# Designing a minibinder for an FCP1 homology domain-containing protein

The target is an FCP1 homology domain-containing protein from candidate division WWE3 bacterium RIFCSPLOWO2_01_FULL_39_13.

Target sequence: MEAPVYDKAKKTIAIDFDGVIHAYSKGWQEGVIYDEPVEGVIEALVKLSKDYKLVIYTTRVNTEYFPENDAQMLMIKNWLRRNLMDANIEVTDRKPPAIAYIDDRAIRFTNWPDMVKYFA

Starting binder sequence: MTEAERIVLDLIRRHRQEQIAVNGSGSPELKRARAALLELFEANRGRSDDPNRTIVTLPARALGDDRETITLEIERLITEKGHTAFVVRILPQ

Predicted starting complex, target first:
């Protein structure tokens, strides 16, 4: 039995902003974007974008709890542009369909006993 | 030096970065910072061809900085809902 024929569209990688793209060395500073890019991220995103669609997936732009967060979208895109990154990249607070999620707070799932032990 | 200039210089010194973006949400301190940025922005209109950008030179030494002056670019960001944010960048001397 042959494998299914797949669409040639680029596969998507979802990438967090704070702590992954934006260094975020002082943590949350009341929504201020104050830091430099994470070391190596500019080159990494250029390389990945050749074969993958990249999406920034971040709660920073959620407007349901923080209506003023619509300015955060513009602030992120301005920051990307000023740091010579692709400012047209999609930014979302909703989980995109993706083959992977790069997040400094993510835990790679293995099995439930290990997940429980991680939080023990 | 005006109160607005002092507030903005203090904001920049606190973060010790070449640029910062502020939307003024949350604390009274950040609301005052956004108001100060708006005041400086309006007082210095016409310093560039972009109506959403301006240039401000501040006497940094008066606040204990080793530099005699600091030159800032202030960019205004306006959302479709009318919310504002400012990006402040220290320009090279």
């Amino acid at each position: 039995m042959e494998a299914p024929v797949y669409d040639k569209a680029k596969k998507t990688i979802a990438i967090d902003f704070d702590g992954v793209i934006h260094a975020y060395s002082k943590g949350w500073q009341e929504g201020v974007i104050y830091d430099e890019p994470v070391e190596g991220v500019i080159e990494a995103l250029v390389k990945l974008s050749k074969d993958y669609k990249l999406v920034i997936y971040t709660t920073r732009v959620n407007t349901e709890y923080f209506p003023e967060n619509d300015a955060q979208m513009l602030m992120i895109k301005n920051w990307l542009r000023r740091n010579l990154m692709d400012a047209n990249i999609e930014v979302t607070d909703r989980k995109p369909p993706a083959i992977a999620y790069i997040d400094d707070r993510a835990i790679r799932f293995t099995n439930w006993p290990d997940m429980v032990k991680y939080f023990a | 030096m005006t109160e607005a200039e002092r507030i903005v210089l203090d904001l920049i010194r606190r973060h010790r970065q070449e640029q910062i973006a502020v939307n003024g949400s949350g604390s009274p301190e950040l609301k005052r910072a956004r108001a100060a940025l708006l005041e400086l922005f309006e007082a210095n209109r016409g310093r560039s061809d972009d109506p959403n950008r301006t240039i401000v030179t501040l006497p940094a030494r008066a606040l204990g900085d080793d530099r005699e002056t600091i030159t800032l670019e202030i960019e205004r960001l306006i959302t479709e809902k009318g919310h504002t944010a400012f990006v402040v960048r220290i320009l090279p001397q």

All structures and effects on binding described here are computed predictions, not measurements.

## 1. Gln19Glu and Leu30Met

What happens when the starting binder, the first template, receives Gln19Glu in strand 1 and Leu30Met in helix 2?

Result: The pair is predicted to be strongly deleterious and is dropped. In the template, Gln19 rests against target Arg82, and Leu30 against target Glu30 and Val32. The variant cannot be placed reliably on the target, so contacts cannot show which edit is responsible.

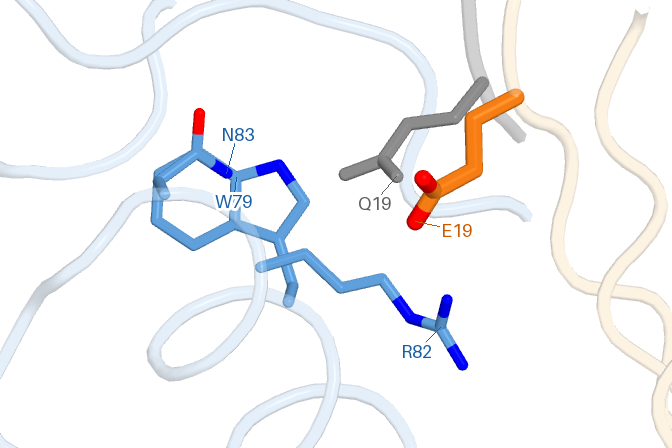
Gln19Glu near target Trp79, Arg82 and Asn83, with the old side chain gray, the new one orange and target residues blue. In every panel, a dashed line is a polar contact in that particular model; the text counts only contacts that most of the models share.

## 2. His15Phe and Ala21Ser

How does the binder fare with His15Phe in helix 1 and Ala21Ser in strand 1?

Result: This variant is computed to be favorable and becomes the template. Phe15 keeps histidine's contacts with target Gln29 and Tyr34 and adds Val32, plausibly because a nonpolar ring suits that patch. Ser21, like alanine, touches target Met75 and forms a backbone hydrogen bond with target Ile33. Binder Arg14 also gains polar contacts with target Gln29 and Glu30. Neither edit can be credited alone.

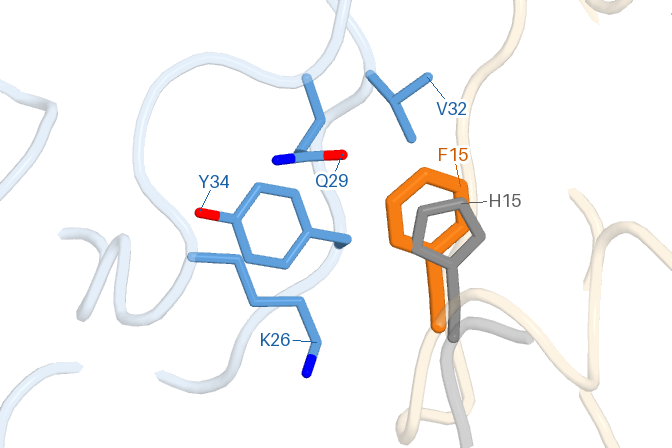
His15Phe beside target Lys26, Gln29, Val32 and Tyr34.

## 3. Glu75Ala and His83Asp

What is the effect of Glu75Ala in strand 3 with His83Asp in strand 4?

Result: The combination is computed to be highly unfavorable. Ala75 gives up glutamate's hydrogen bond to target Asn78 and salt bridge to target Arg82. His83 hydrogen-bonds to target Asp70, whereas Asp83 sets one negative charge beside another. Either change could be costly, and the template stands.

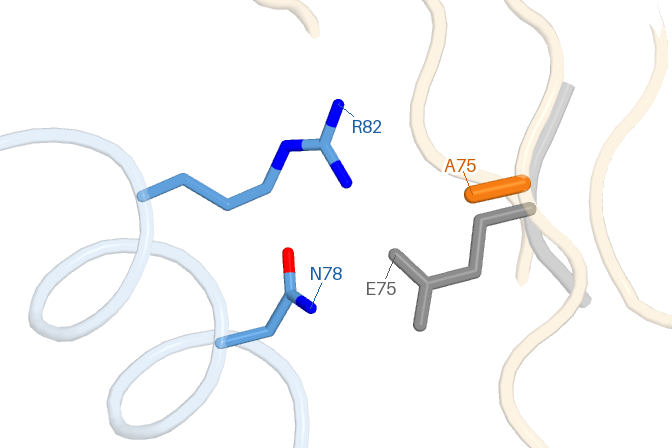
Glu75Ala with target Asn78 and Arg82.

## 4. Ile20Phe and Ala85Leu

What follows from Ile20Phe in strand 1 and Ala85Leu in strand 4?

Result: The edits are predicted to be strongly deleterious and are discarded. Ile20 only grazes the target, while Phe20 reaches target Tyr34. Leu85 adds target Ala71 to alanine's contact with Met75. However, binder Glu75 and His83 lose their hydrogen bonds to target Asn78 and Asp70, suggesting that the added bulk shifts the sheet.

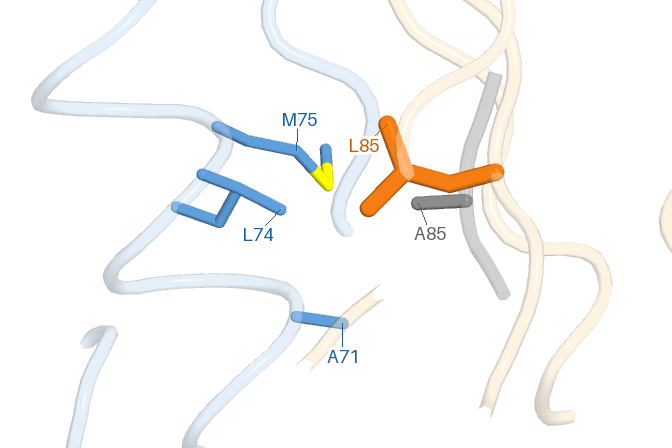
Ala85Leu near target Ala71, Leu74 and Met75.

## 5. Arg16Ser and Leu77Tyr

How do Arg16Ser, in the loop after helix 1, and Leu77Tyr, in strand 3, affect the design?

Result: Together they are computed to be very unfavorable and are not kept. Arg16 only brushes target Lys26, but Leu77 nestles against target Leu74, Met75 and Asn78. Tyrosine may be too large there, although the edits are not separated and the variant has no dependable binding pose.

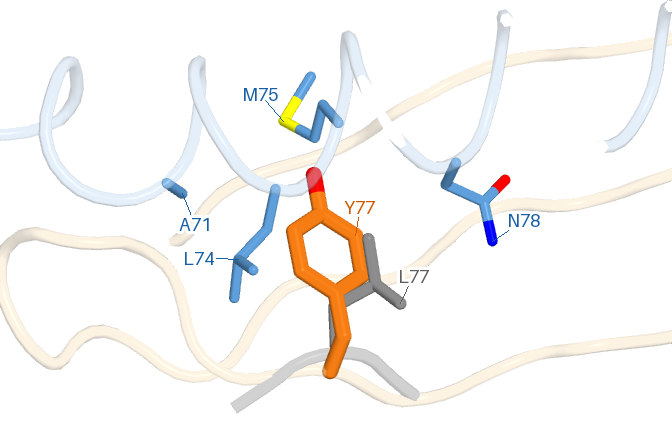
Leu77Tyr laid onto the template's pose, with target Ala71, Leu74, Met75 and Asn78.

## 6. Arg14His

What does Arg14His do in helix 1?

Result: It is predicted to be neutral, so Arg14 stays. Histidine loses the hydrogen bond to target Gln29 and the salt bridge to target Glu30, and just skims target Lys26. A new backbone hydrogen bond between binder Arg16 and target Tyr34 may compensate.

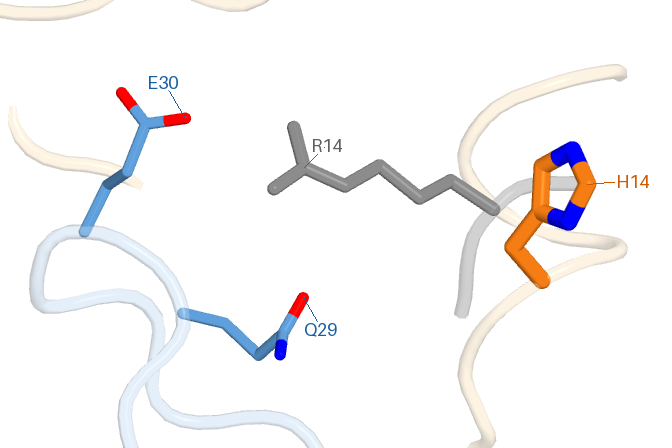
Arg14His with target Gln29 and Glu30.

## 7. Glu75Leu and Ala85Val

How does the sheet respond to Glu75Leu in strand 3 and Ala85Val in strand 4?

Result: The pair is computed to be unfavorable and is set aside. Leu75 touches target Arg82 but can neither pair with its charge nor hydrogen-bond to target Asn78. Val85 adds target Ala71, while binder Leu77 loses target Met75. Both lost polar bonds and crowding are plausible causes.

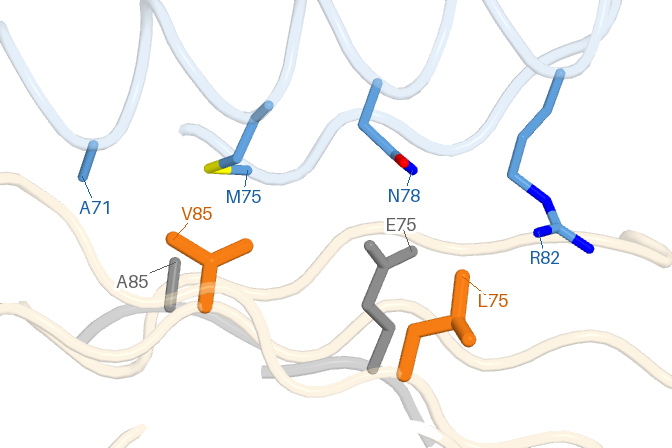
Glu75Leu and Ala85Val with target Ala71, Met75, Asn78 and Arg82.

## 8. Gln17Phe

What comes of Gln17Phe in the loop before strand 1?

Result: The edit is predicted to be neutral and is not adopted. Phenylalanine keeps glutamine's contacts with target Tyr34 and Asp35 and adds Glu36. A nonpolar ring probably gains little from touching acidic residues.

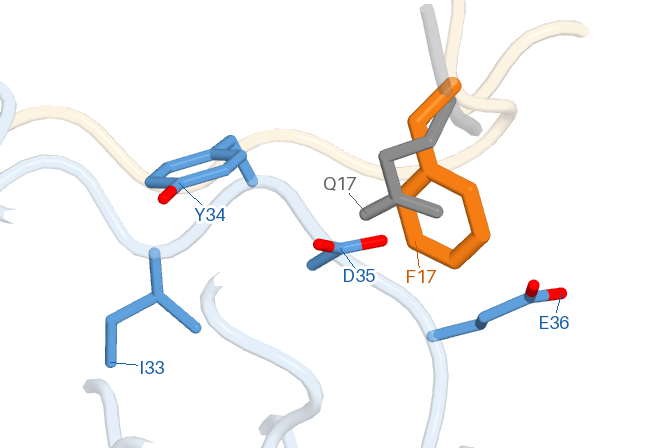
Gln17Phe beside target Ile33, Tyr34, Asp35 and Glu36.

## 9. Glu29Thr

How does Glu29Thr in helix 2 affect the design?

Result: It is predicted to be beneficial, and this variant becomes the template. Neither side chain touches the target consistently, so direct contacts do not explain the gain. Elsewhere, binder Gln19 gains a hydrogen bond to target Arg82, Ile20 meets target Tyr34 and Asn23 meets target Ala71, while a few contacts lapse. The effect may come from a subtle repositioning or from removing negative charge in a binder facing an acidic surface.

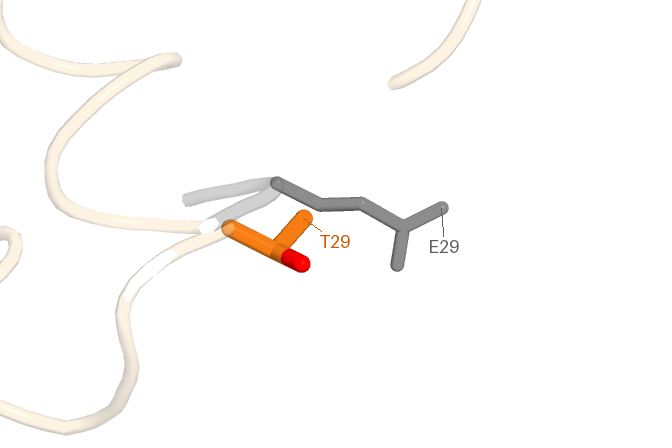
Glu29Thr, with no target residue close enough to be drawn.

## 10. Leu30Asp and Arg53Met

What happens with Leu30Asp in helix 2 and Arg53Met in strand 2?

Result: This variant is computed to be unfavorable, leaving the template unchanged. Asp30 loses leucine's nonpolar contact with target Val32 and remains against acidic target Glu30. Met53 removes a positive charge near target Arg82 but scarcely touches it. Any relief from repulsion may be outweighed by losing the leucine.

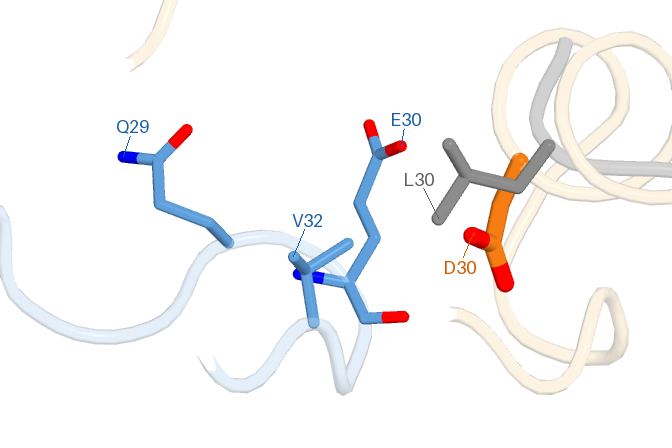
Leu30Asp near target Gln29, Glu30 and Val32.

## 11. Arg34His

What is the effect of Arg34His in helix 2?

Result: The edit is predicted to be deleterious, so arginine stays. Arg34 forms a salt bridge with target Glu68, whereas the shorter, mostly uncharged histidine makes no lasting contact. Binder Asn23 also loses target Ala71 and Gln72, suggesting that the bridge helps seat the nearby loop.

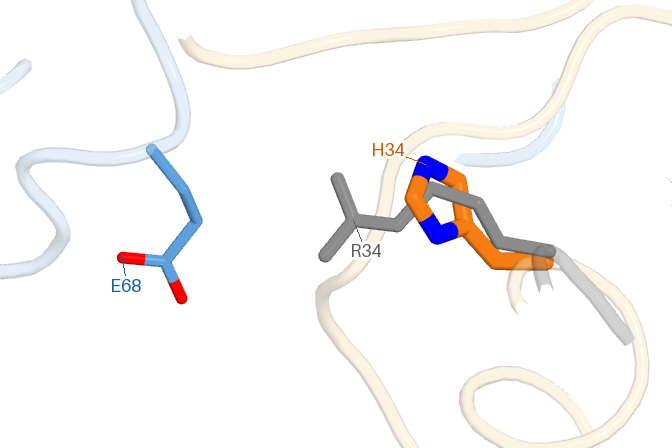
Arg34His with target Glu68.

## 12. Ser27Asp and Lys81Arg

How do two loop edits, Ser27Asp and Lys81Arg, fare together?

Result: They are computed to be unfavorable and are dropped. Ser27 hydrogen-bonds to target Glu30, which Asp27 probably repels, and binder Arg14 loses its salt bridge to that same residue. Arg81 also makes less contact with target Asp70 than lysine does, so the cost may be shared.

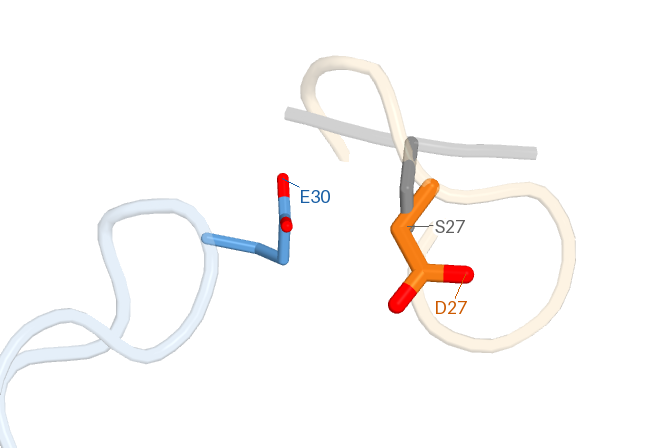
Ser27Asp beside target Glu30.

## 13. Ser21Arg

What does Ser21Arg do in strand 1?

Result: It is predicted to be deleterious and is not retained. Arginine preserves the backbone bond to target Ile33 and the contact with Met75, adds packing against Ile33 and Trp79, and hydrogen-bonds to Asn78. Its positive charge, however, lies near target Arg82, and repulsion probably outweighs these gains.

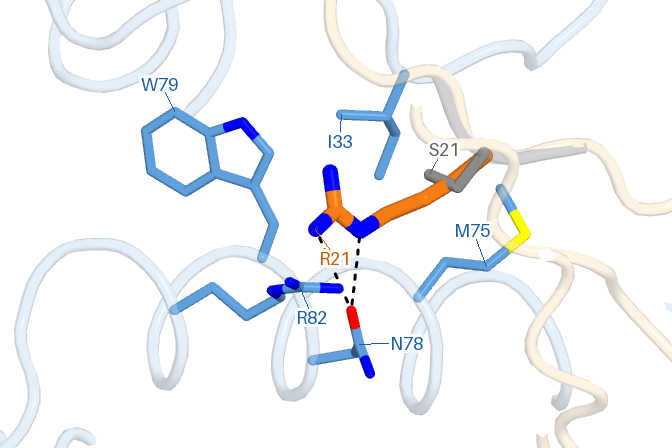
Ser21Arg among target Ile33, Met75, Asn78, Trp79 and Arg82.

## 14. Ser21Tyr

How does Ser21Tyr compare with the template?

Result: This edit is predicted to be neutral, and serine stays. Tyrosine keeps serine's contacts, fills the space by target Ile33, Asn78 and Trp79, and hydrogen-bonds to the last two. Binder Gln19 switches from target Arg82 to Asn83. Since this large side chain is tolerated, charge is the likelier problem with arginine.

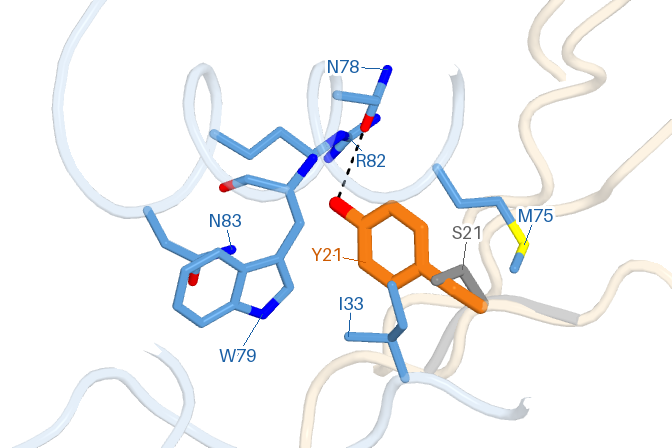
Ser21Tyr among target Ile33, Met75, Asn78, Trp79, Arg82 and Asn83.

## 15. Gln19Arg and Ser27Ala

What follows from Gln19Arg in strand 1 and Ser27Ala in the next loop?

Result: The pair is computed to be highly unfavorable and is discarded. Arg19 still touches target Arg82 but lacks glutamine's hydrogen bond to it. Ala27 has no hydroxyl and loses contact with target Glu30. A new hydrogen bond from binder Thr29 to that glutamate apparently does not make up for these losses.

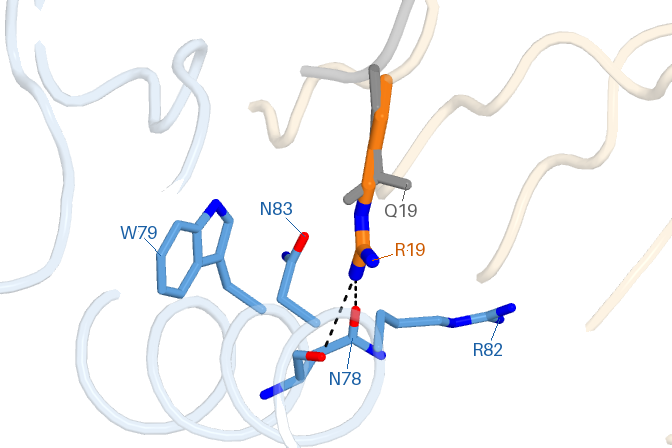
Gln19Arg near target Asn78, Trp79, Arg82 and Asn83.

## 16. Ser21Leu and Asn23Thr

How does the design respond to Ser21Leu in strand 1 and Asn23Thr just beyond it?

Result: Together they are predicted to be neutral, and the template stands. Leu21 keeps serine's contacts and adds packing against target Ile33, Asn78 and Trp79. Thr23 retains target Ala71 and Met75 but loses asparagine's hydrogen bond to Gln72. The changes may offset each other, or both may matter little.

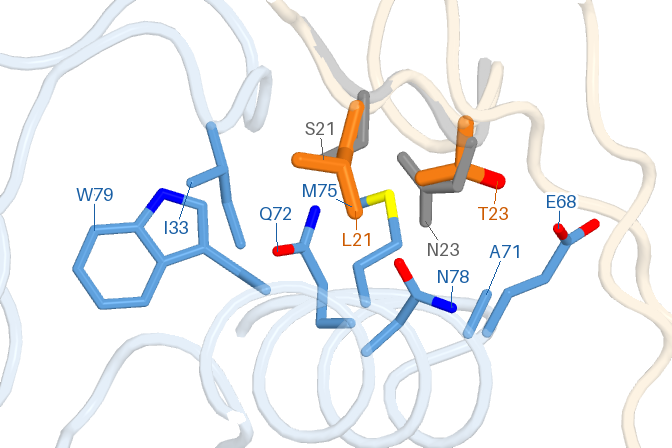
Ser21Leu and Asn23Thr with target Ile33, Glu68, Ala71, Gln72, Met75, Asn78 and Trp79.

## 17. His83Trp and Arg89Asp

What happens when strand 4 receives His83Trp and Arg89Asp?

Result: The variant is predicted to be strongly deleterious and is not kept. In the template, His83 lies against target Glu68 and hydrogen-bonds to target Asp70, while Arg89 sits near target Arg82. Aspartate might ease that repulsion and tryptophan might not fit, but no trustworthy pose emerges to settle either point.

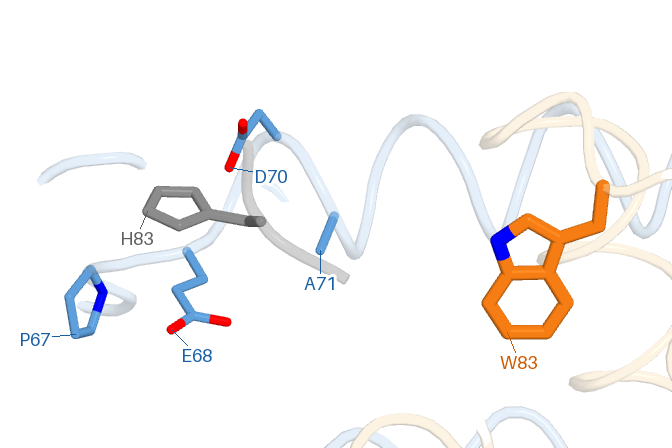
His83Trp laid onto the template's pose, with target Pro67, Glu68, Asp70 and Ala71.

## The best design

The best design is variant 9, which carries His15Phe, Ala21Ser and Glu29Thr. Its modelled interface is confident, and its predicted binding is far better than that of the starting design.

Final binder sequence: MTEAERIVLDLIRRFRQEQISVNGSGSPTLKRARAALLELFEANRGRSDDPNRTIVTLPARALGDDRETITLEIERLITEKGHTAFVVRILPQ

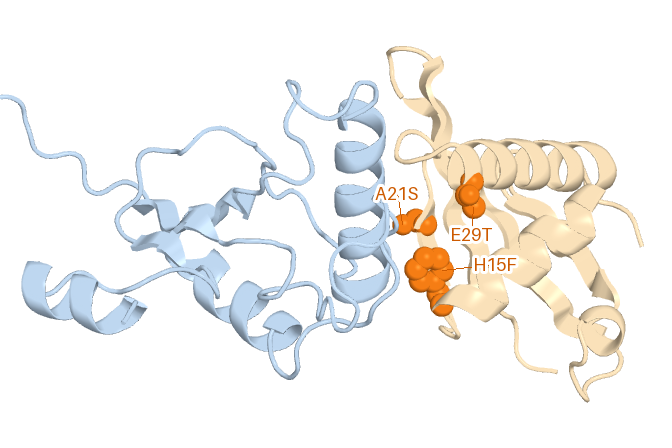
The final complex, with the target pale blue, the binder pale orange and the side chains that differ from the start as orange spheres.

## What this target wants

Along the target loop from Gln29 to Tyr34, the predictions favor a backbone pairing between binder position 21 and target Ile33, flanked by nonpolar Phe15 and Leu30 against target Val32. Position 21 accepts uncharged side chains of varied size, but extra bulk there or at 17 brings no predicted gain. Threonine is preferred to glutamate at 29, away from direct contact.

The target's acidic residues suit hydrogen-bond donors and positive charge: binder Ser27 at Glu30, Arg34 at Glu68 and His83 at Asp70. Binder Arg14 is more replaceable. On the target helix, the predictions favor Leu77 and a small Ala85 against Met75, with Glu75 and uncharged Gln19 facing Arg82.

The predictions argue against arginine at 21, aspartate at 27, 30 or 83, and larger side chains at 77, 83 or 85. Apart from Ser21Arg, these warnings come from paired edits, as does much of the support for the residues retained, so the share of each position remains uncertain.